# Tuning a nanobody against ribosomal subunit interface protein

The target is a ribosomal subunit interface protein from Alphaproteobacteria. The site lies mostly on two helices, where charged side chains sit among nonpolar ones.

Target sequence: MTTPLEISFHGVDKSEALEARIQEKFARLHGHFDRITHARVVVSSPNRTDARAKMFTVKVDIGMPGQPPIVINSEGDYTDVFIALRDTFNAAQRKLDATAGKITNTAKRERARRKPAPNGAA

Starting nanobody: QVQLQESGGGLEQAGDSLRLSCAASGLDVSKYNMGWFRQAPGKEREFVAYILGNGGTTYYTNSVKGRFTISRDNAKNTVYLQMNSLKPEDTAVYYCARDSRTPPYDDLDGDYYWGQGTQVTVSS

Backbone model:
């Protein structure tokens, strides 16, 4: 028995805005993949050597019936946690598309090179 | 053209109930993921509730779970937010939103189509 979405923070202050954004991102993902039964999202701020901007990583762990979990970690560290969430959830979508086994539409999208600039999120 | 028209906002007392409506034109609400967001003074717009087009599964931000209910009336092409047990911290402009294009989506971080907003004010 698990909750639909579990959110954990490590070295990062919990905030309503961040939790709401994670809930929103998962809702949108579930709208695309209706067989998702639960997810875990972990937001972390790893150790760093200087008092520069705080850095974030995001992990998304997605469960579906009768399948191994899908695990996505953000690539590298981010200064903007909301960009880390966007990129990690988009990677989760691509992996779910590939795992669903319907059609390899992920290869077509990668060829189209639709990735936005790192700082240009609307 | 797609249009979303919110209505039903007003001044309420804490503990009261209020139902917001979002009438849609230029789209079929049964085929889209729809949501409600709110923006309090001095704060960023935040997620409140979401309803999936493909089965009606609903999501809520933690602060409204058990108090608010999102629903859809396909015959009226309208999305609702039933707000019970209102609190002063629910005071905000409430926006109806349609998610991006029908599945498959362009991407999960695509923008929403927004309504004009309706003010909800809750006094102690």
């Amino acid at each position: 028995m698990t909750t639909p979405l579990e959110i954990s923070f490590h070295g990062v202050d919990k905030s309503e805005a961040l939790e709401a954004r994670i809930q929103e991102k998962f809702a949108r993902l579930h709208g695309h993949f209706d067989r998702i039964t639960h997810a875990r999202v972990v937001v972390s701020s790893p150790n760093r050597t200087d008092a520069r901007a705080k850095m974030f990583t995001v992990k998304v762990d997605i469960g579906m019936p009768g399948q191994p979990p899908i695990v996505i970690n953000s690539e590298g560290d981010y200064t903007d946690v909301f960009i880390a969430l966007r990129d990690t959830f988009n990677a989760a979508q691509r992996k779910l598309d590939a795992t669903a086994g319907k059609i390899t539409n992920t290869a077509k999208r990668e060829r189209a090179r639709r990735k936005p600039a790192p700082n240009g999120a609307a | 053209q797609v249009q979303l028209q919110e209505s039903g906002g007003g001044l309420e007392q804490a503990g009261d109930s209020l139902r917001l409506s979002c009438a849609a034109s230029g789209l079929d609400v049964s085929k889209y993921n729809m949501g409600w967001f709110r923006q309090a003074p001095g704060k960023e717009r935040e997620f409140v509730a979401y309803i999936l087009g493909n089965g009606g599964t609903t999501y809520y931000t933690n602060s409204v779970k058990g108090r608010f209910t999102i629903s859809r009336d396909n015959a009226k092409n309208t999305v609702y937010l039933q707000m019970n047990s209102l609190k002063p911290e629910d005071t905000a402009v409430y926006y109806c939103a349609r998610d991006s294009r029908t599945p498959p989506y362009d991407d999960l971080d695509g923008d929403y189509y927004w309504g004009q907003g309706t003010q909800v004010t809750v006094s102690s």

All structures here are computed, and every binding effect is a prediction rather than a measurement. Residues are numbered sequentially along each chain, without an antibody numbering scheme.

At the start, the nanobody's framework residues F37 and F47 rest against target E24. Its CDR2 loop covers much of the target's stretch from F26 to G31, and its CDR3 loop gathers around target R28. Each mutation is made in the nanobody, on the best design so far.

## CDR2 and CDR3 around target A27 and R28

Problem: Y59 in CDR2 lies against target F26, A27 and H30, with a hydrogen bond to H30. Does Y59W impair binding?

Solution: No, predicted binding is left intact. Tryptophan keeps the packing and reaches target T3 but loses the hydrogen bond, perhaps an even trade. Without a gain, the mutation is not carried forward.

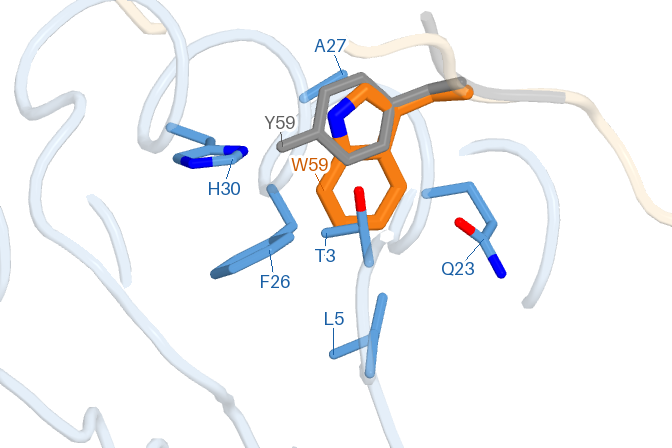
Y59W is shown by target T3, F26, A27 and H30, with the old side chain gray, the new one orange and the target blue. Dashes in these pictures mark polar contacts in a single prediction; the discussion ignores those that don't recur across predictions.

Problem: D99 in CDR3 forms a salt bridge with target R28. Can D99E be regarded as beneficial for engaging the target?

Solution: No, it is predicted to be inconsequential. The longer acid keeps the bridge and adds a hydrogen bond to target H32. The pose shifts, however, and lost CDR3 contacts may offset the new ones. D99 stays.

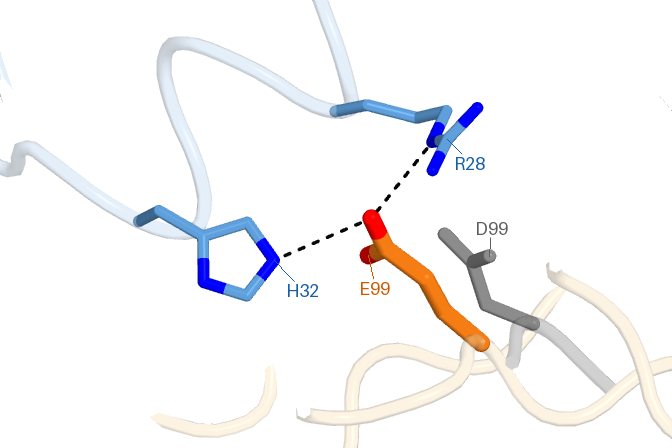
D99E is shown with target R28 and H32.

Problem: Y50 in CDR2 rests on target A27 and R28. Any binding benefit from Y50R?

Solution: None. It's a large predicted liability, and the nanobody can no longer be placed reliably. A positive charge beside target R28 is a plausible cause.

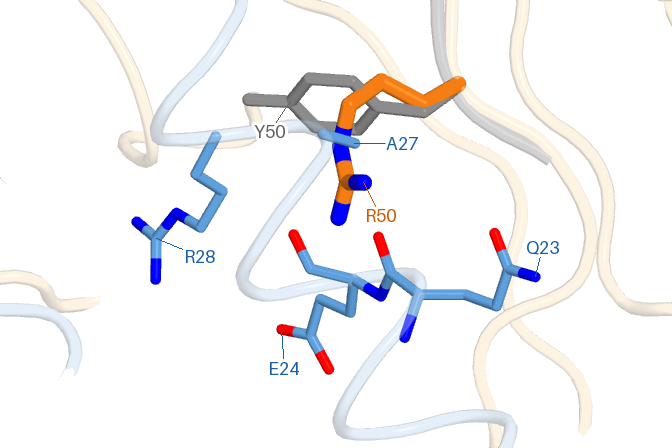
Y50R is overlaid on the earlier pose near target E24, A27 and R28.

Problem: Binder Y59 meets target F26, A27 and H30 with an uncharged side chain. Does Y59K impair binding?

Solution: Yes, predicted binding is severely impaired. No dependable pose emerges, but this partly nonpolar patch may compensate poorly for stripping water from a charged lysine.

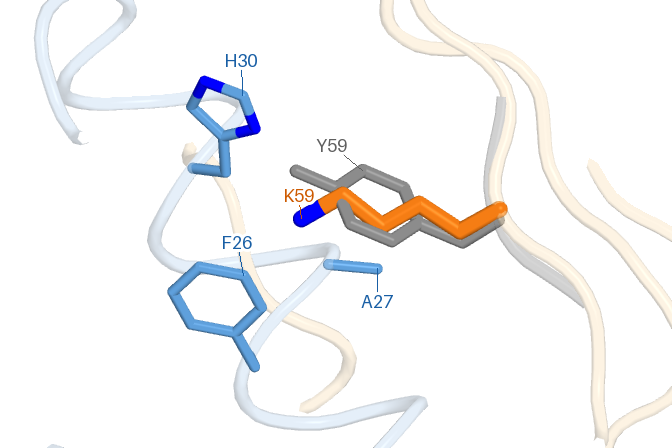
Y59K is overlaid on the earlier pose beside target F26, A27 and H30.

Problem: Can Y50P, which replaces the aromatic ring lying on target A27 and R28, be regarded as beneficial?

Solution: No, it is predicted to be detrimental, and the binding arrangement becomes uncertain. Proline lacks a backbone NH and may distort the strand leading into CDR2.

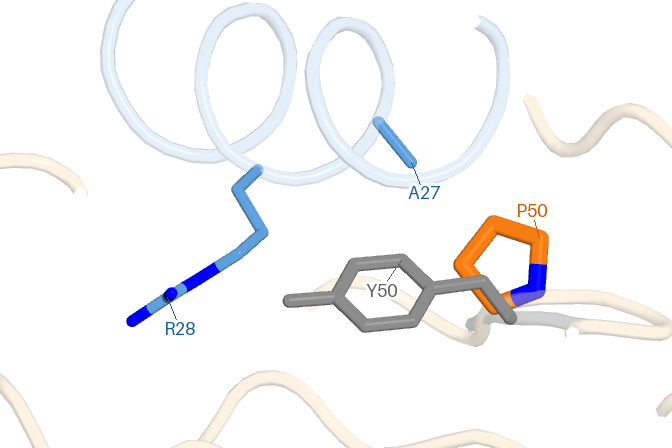
Y50P appears with target A27 and R28.

Problem: Y59T puts a small side chain where tyrosine contacts target F26, A27 and H30. Does it impair binding?

Solution: No, modelled binding holds about level, and Y59 is retained. Threonine settles against target Q23 and A27. Together with tryptophan and lysine, this suggests that staying uncharged matters more here than size.

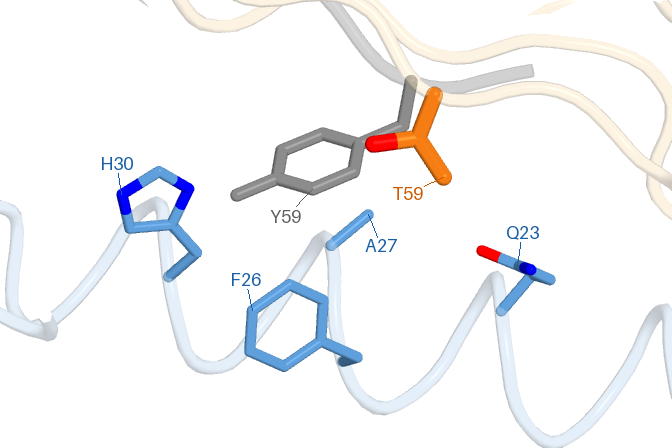
Y59T appears with target Q23, F26, A27 and H30.

## Along the CDR3 loop

Problem: Binder G110 makes a backbone hydrogen bond to target R28. Any binding benefit from G110D?

Solution: No predicted benefit, no harm. The pose shifts, the hydrogen bond goes, and binder L108 leaves target Q93. Aspartate only grazes R28, so the opposite charges apparently gain little from each other. The starting design remains the best so far.

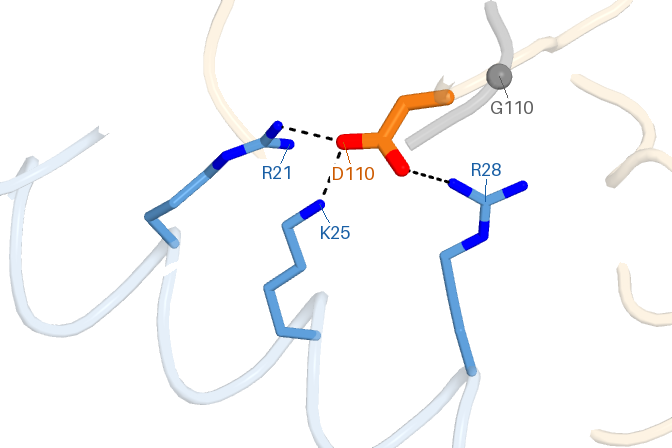
G110D is shown near target R21, K25 and R28.

Problem: Binder P104 has no consistent contact with the target. Does P104R impair binding?

Solution: No, it improves predicted binding and gives the best design so far. R104 makes a backbone hydrogen bond to target Q93, while binder Y105 comes away from target H32. The gain may reflect release from proline's backbone constraints more than the new charge.

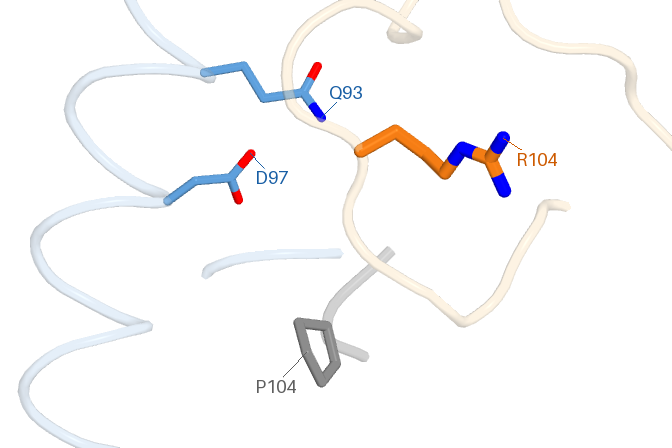
P104R is shown by target Q93 and D97, with the old binder overlaid on the new pose.

Problem: Binder R104 now has that backbone bond to target Q93. Can R104G be regarded as beneficial?

Solution: No, the computed effect is negligible, and R104 stays. Glycine merely brushes target D97 and K108, yet does about as well as arginine. That supports the idea that removing proline is what counts.

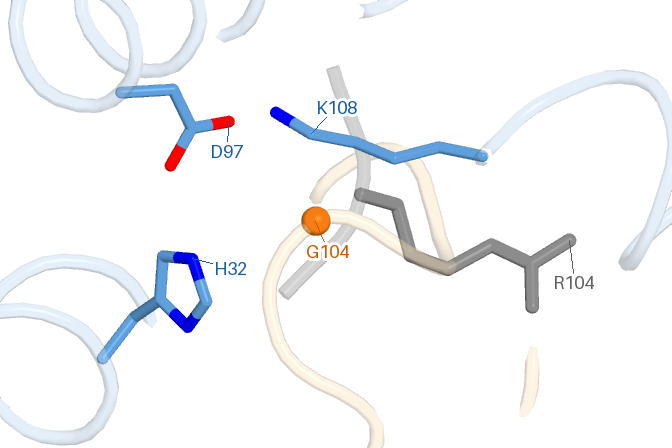
R104G is shown by target H32, D97 and K108, with the old binder overlaid on the new pose.

## Facing the target from A27 to H32

Problem: With P104R in place, any binding benefit from Y50K, at the CDR2 tyrosine covering target A27 and R28?

Solution: None. It's a serious liability in the model, leaving no trustworthy pose. Like arginine, lysine probably brings an unwelcome positive charge close to target R28.

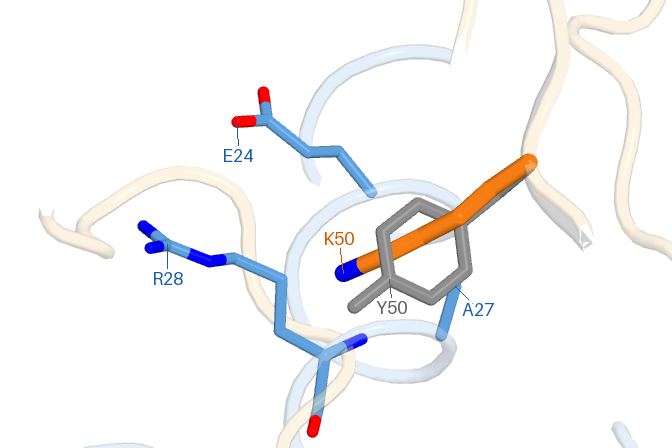
Y50K is overlaid on the earlier pose near target E24, A27 and R28.

Problem: Y50R replaces the same contact with target A27 and R28, this time alongside P104R. Does it impair binding?

Solution: Yes, predicted binding is again badly impaired, with no clear placement. The altered CDR3 apparently does nothing to make a positive charge acceptable here, and Y50 is kept.

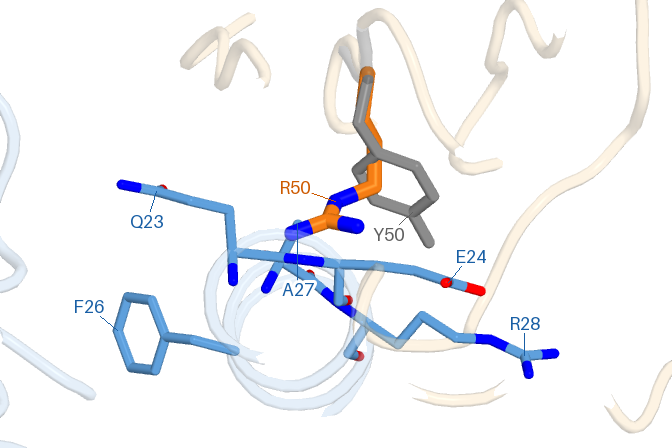
Y50R is overlaid on the earlier pose among target Q23, E24, F26, A27 and R28.

Problem: T102 in CDR3 only skims target H32. Can T102I be regarded as beneficial?

Solution: No, it makes little predicted difference and is set aside. Isoleucine's contact with H32 is just as faint, so its extra nonpolar surface probably goes unused.

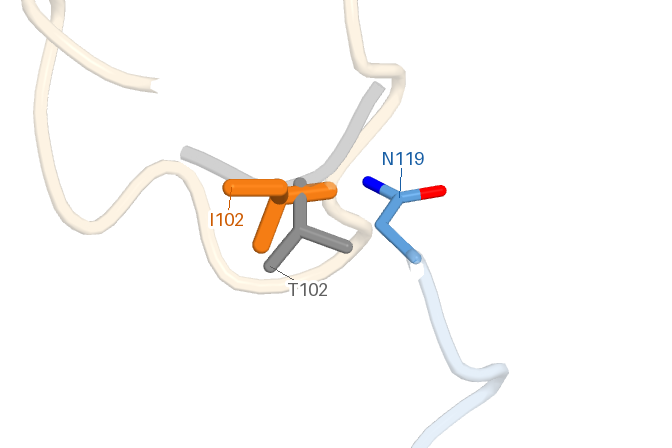
T102I is shown with target N119.

## CDR3 beside the target's basic residues

Problem: Any binding benefit from G110E, at the glycine with a backbone hydrogen bond to target R28?

Solution: None. It's a predicted liability. Glutamate hardly reaches R28, and binder D109 loses target R86, although binder P103 gains target H32 and Q93. Aspartate gives up the same hydrogen bond harmlessly in the starting design, so that loss alone does not explain the drop.

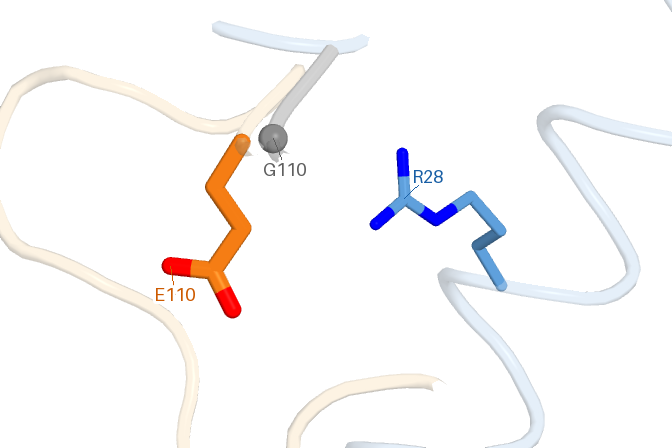
G110E appears beside target R28.

Problem: Binder D109 leans on target R86. Does D109E impair binding?

Solution: No, computed binding is about the same, so D109 stays. Glutamate forms salt bridges with target R21 and K25, but such pairs may do little more than replace interactions with water.

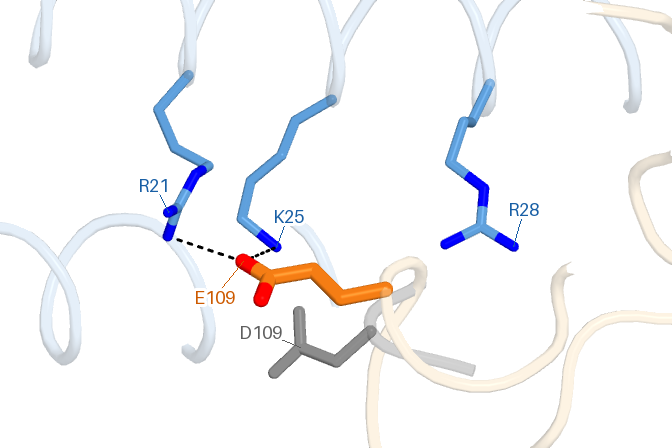
D109E is shown by target R21, K25 and R28, with the old binder overlaid on the new pose.

## Side-chain packing against the helices

Problem: Binder Y50 spans target A27 and R28. Can Y50I be regarded as beneficial?

Solution: Yes, it is predicted to be beneficial, making Y50I/P104R the best design so far. Isoleucine contacts only A27. Binder L52 now reaches A27 too, and binder N54 trades its hydrogen bond to target D34 for one to the backbone of target G31. A compact nonpolar residue may let CDR2 seat better, despite some packing lost by binder F47 and Y59.

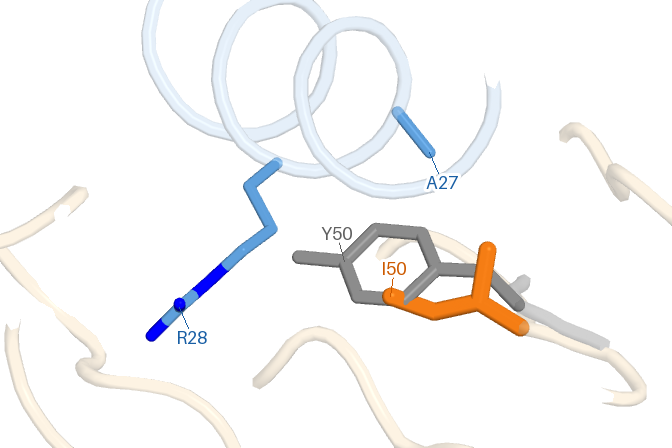
Y50I appears with target A27 and R28.

Problem: Y112 in CDR3 lies against target E24 and R28 and hydrogen bonds to both. Does Y112N impair binding?

Solution: Yes, predicted binding falls sharply, and Y112 is retained. Asparagine keeps only a hydrogen bond to R28, and binder L108 loses its packing against target R28 and L29. The smaller residue probably lacks the reach and surface to bridge E24 and R28.

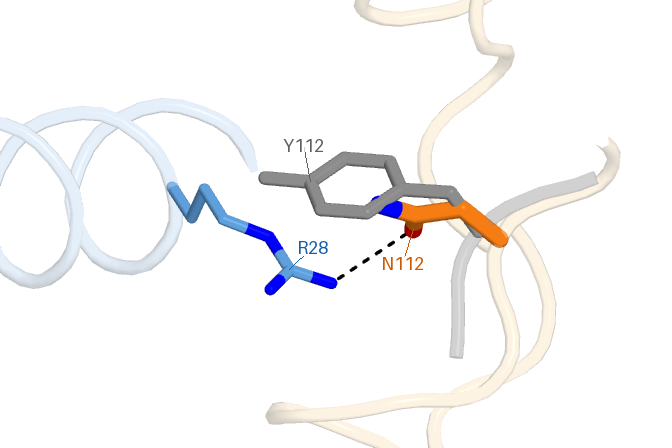
Y112N is shown by target R28, with the old binder overlaid on the new pose.

Problem: Y105 in CDR3 now makes only glancing contact with target Q93 and D97. Any binding benefit from Y105F?

Solution: Yes, a predicted benefit, and Y105F joins the best design so far. The pose shifts, and F105 nestles among target K25, R28, L29, F89, N90 and Q93, with a backbone hydrogen bond to N90. Binder L108 gives up its contacts with R28 and L29. Losing the hydroxyl likely makes the ring easier to bury between the helices.

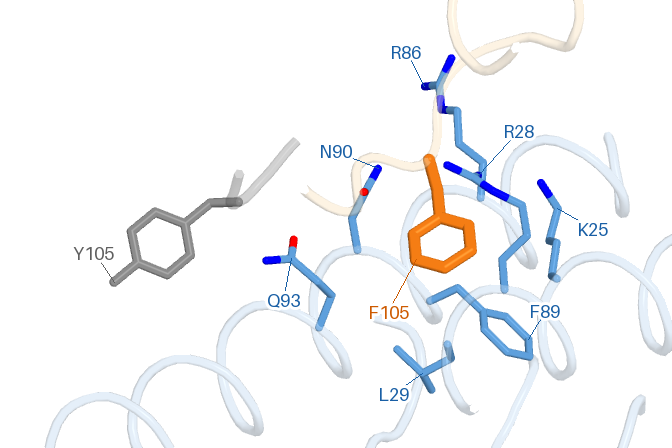
Y105F is shown among target K25, R28, L29, F89, N90 and Q93, with the old binder overlaid on the new pose.

Problem: L52 in CDR2 sits against target A27, H30 and G31. Any binding benefit from L52K?

Solution: None. It's a major predicted liability, despite a new salt bridge to target D34. Lysine loses A27 and H30, binder N54 loses its bonds to the target backbone, and binder D111 ends up near the like-charged target E24. The bridge probably cannot repay this disruption.

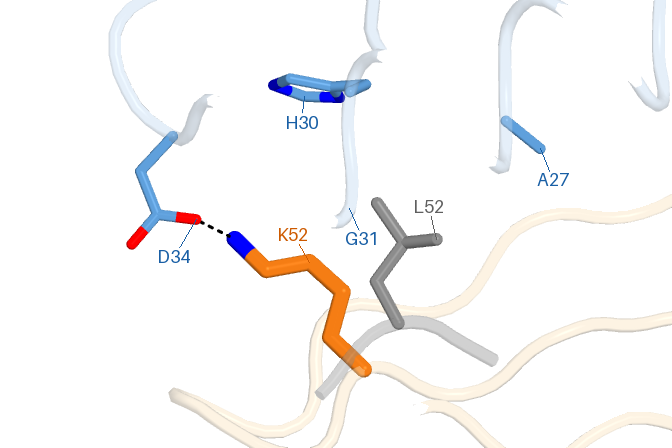
L52K appears with target A27, H30, G31 and D34.

## The interface as a whole

The best design overall is Y50I/P104R/Y105F. It is predicted to bind far better than the start, with a confidently modelled interface.

Final nanobody: QVQLQESGGGLEQAGDSLRLSCAASGLDVSKYNMGWFRQAPGKEREFVAIILGNGGTTYYTNSVKGRFTISRDNAKNTVYLQMNSLKPEDTAVYYCARDSRTPRFDDLDGDYYWGQGTQVTVSS

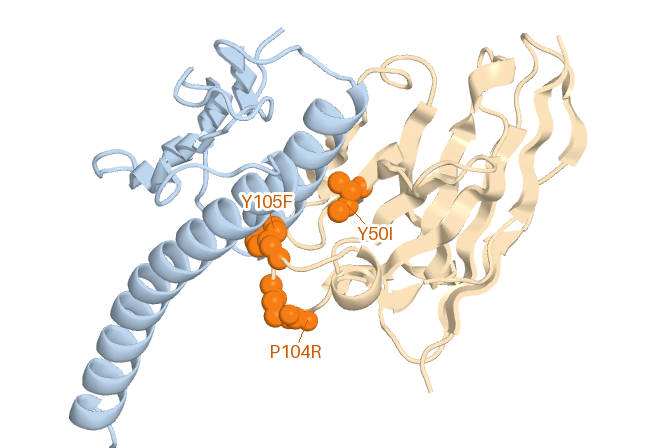
The final complex shows the target in pale blue, the binder in pale orange and the mutated side chains as orange spheres.

The predictions favor a binder that surrounds target R28 and fills the neighboring space between the helices. In CDR3, D99 and D111 supply salt bridges to R28, tyrosine at 112 spans target E24 and R28, and phenylalanine at 105 reaches target L29 and F89. Position 104 does better with arginine or glycine than with proline.

In CDR2, they favor isoleucine at 50, leucine at 52 and an uncharged residue at 59, all against target A27. Binder N54 bonds to the target backbone at H30 and G31, while framework F37 and F47 cover target E24.

They argue against positive charges at binder positions 50, 52 and 59, proline at 50, glutamate at 110 and shrinking Y112 to asparagine. An added salt bridge is no guarantee of a predicted gain at this site, where well-fitted nonpolar side chains appear to count for more.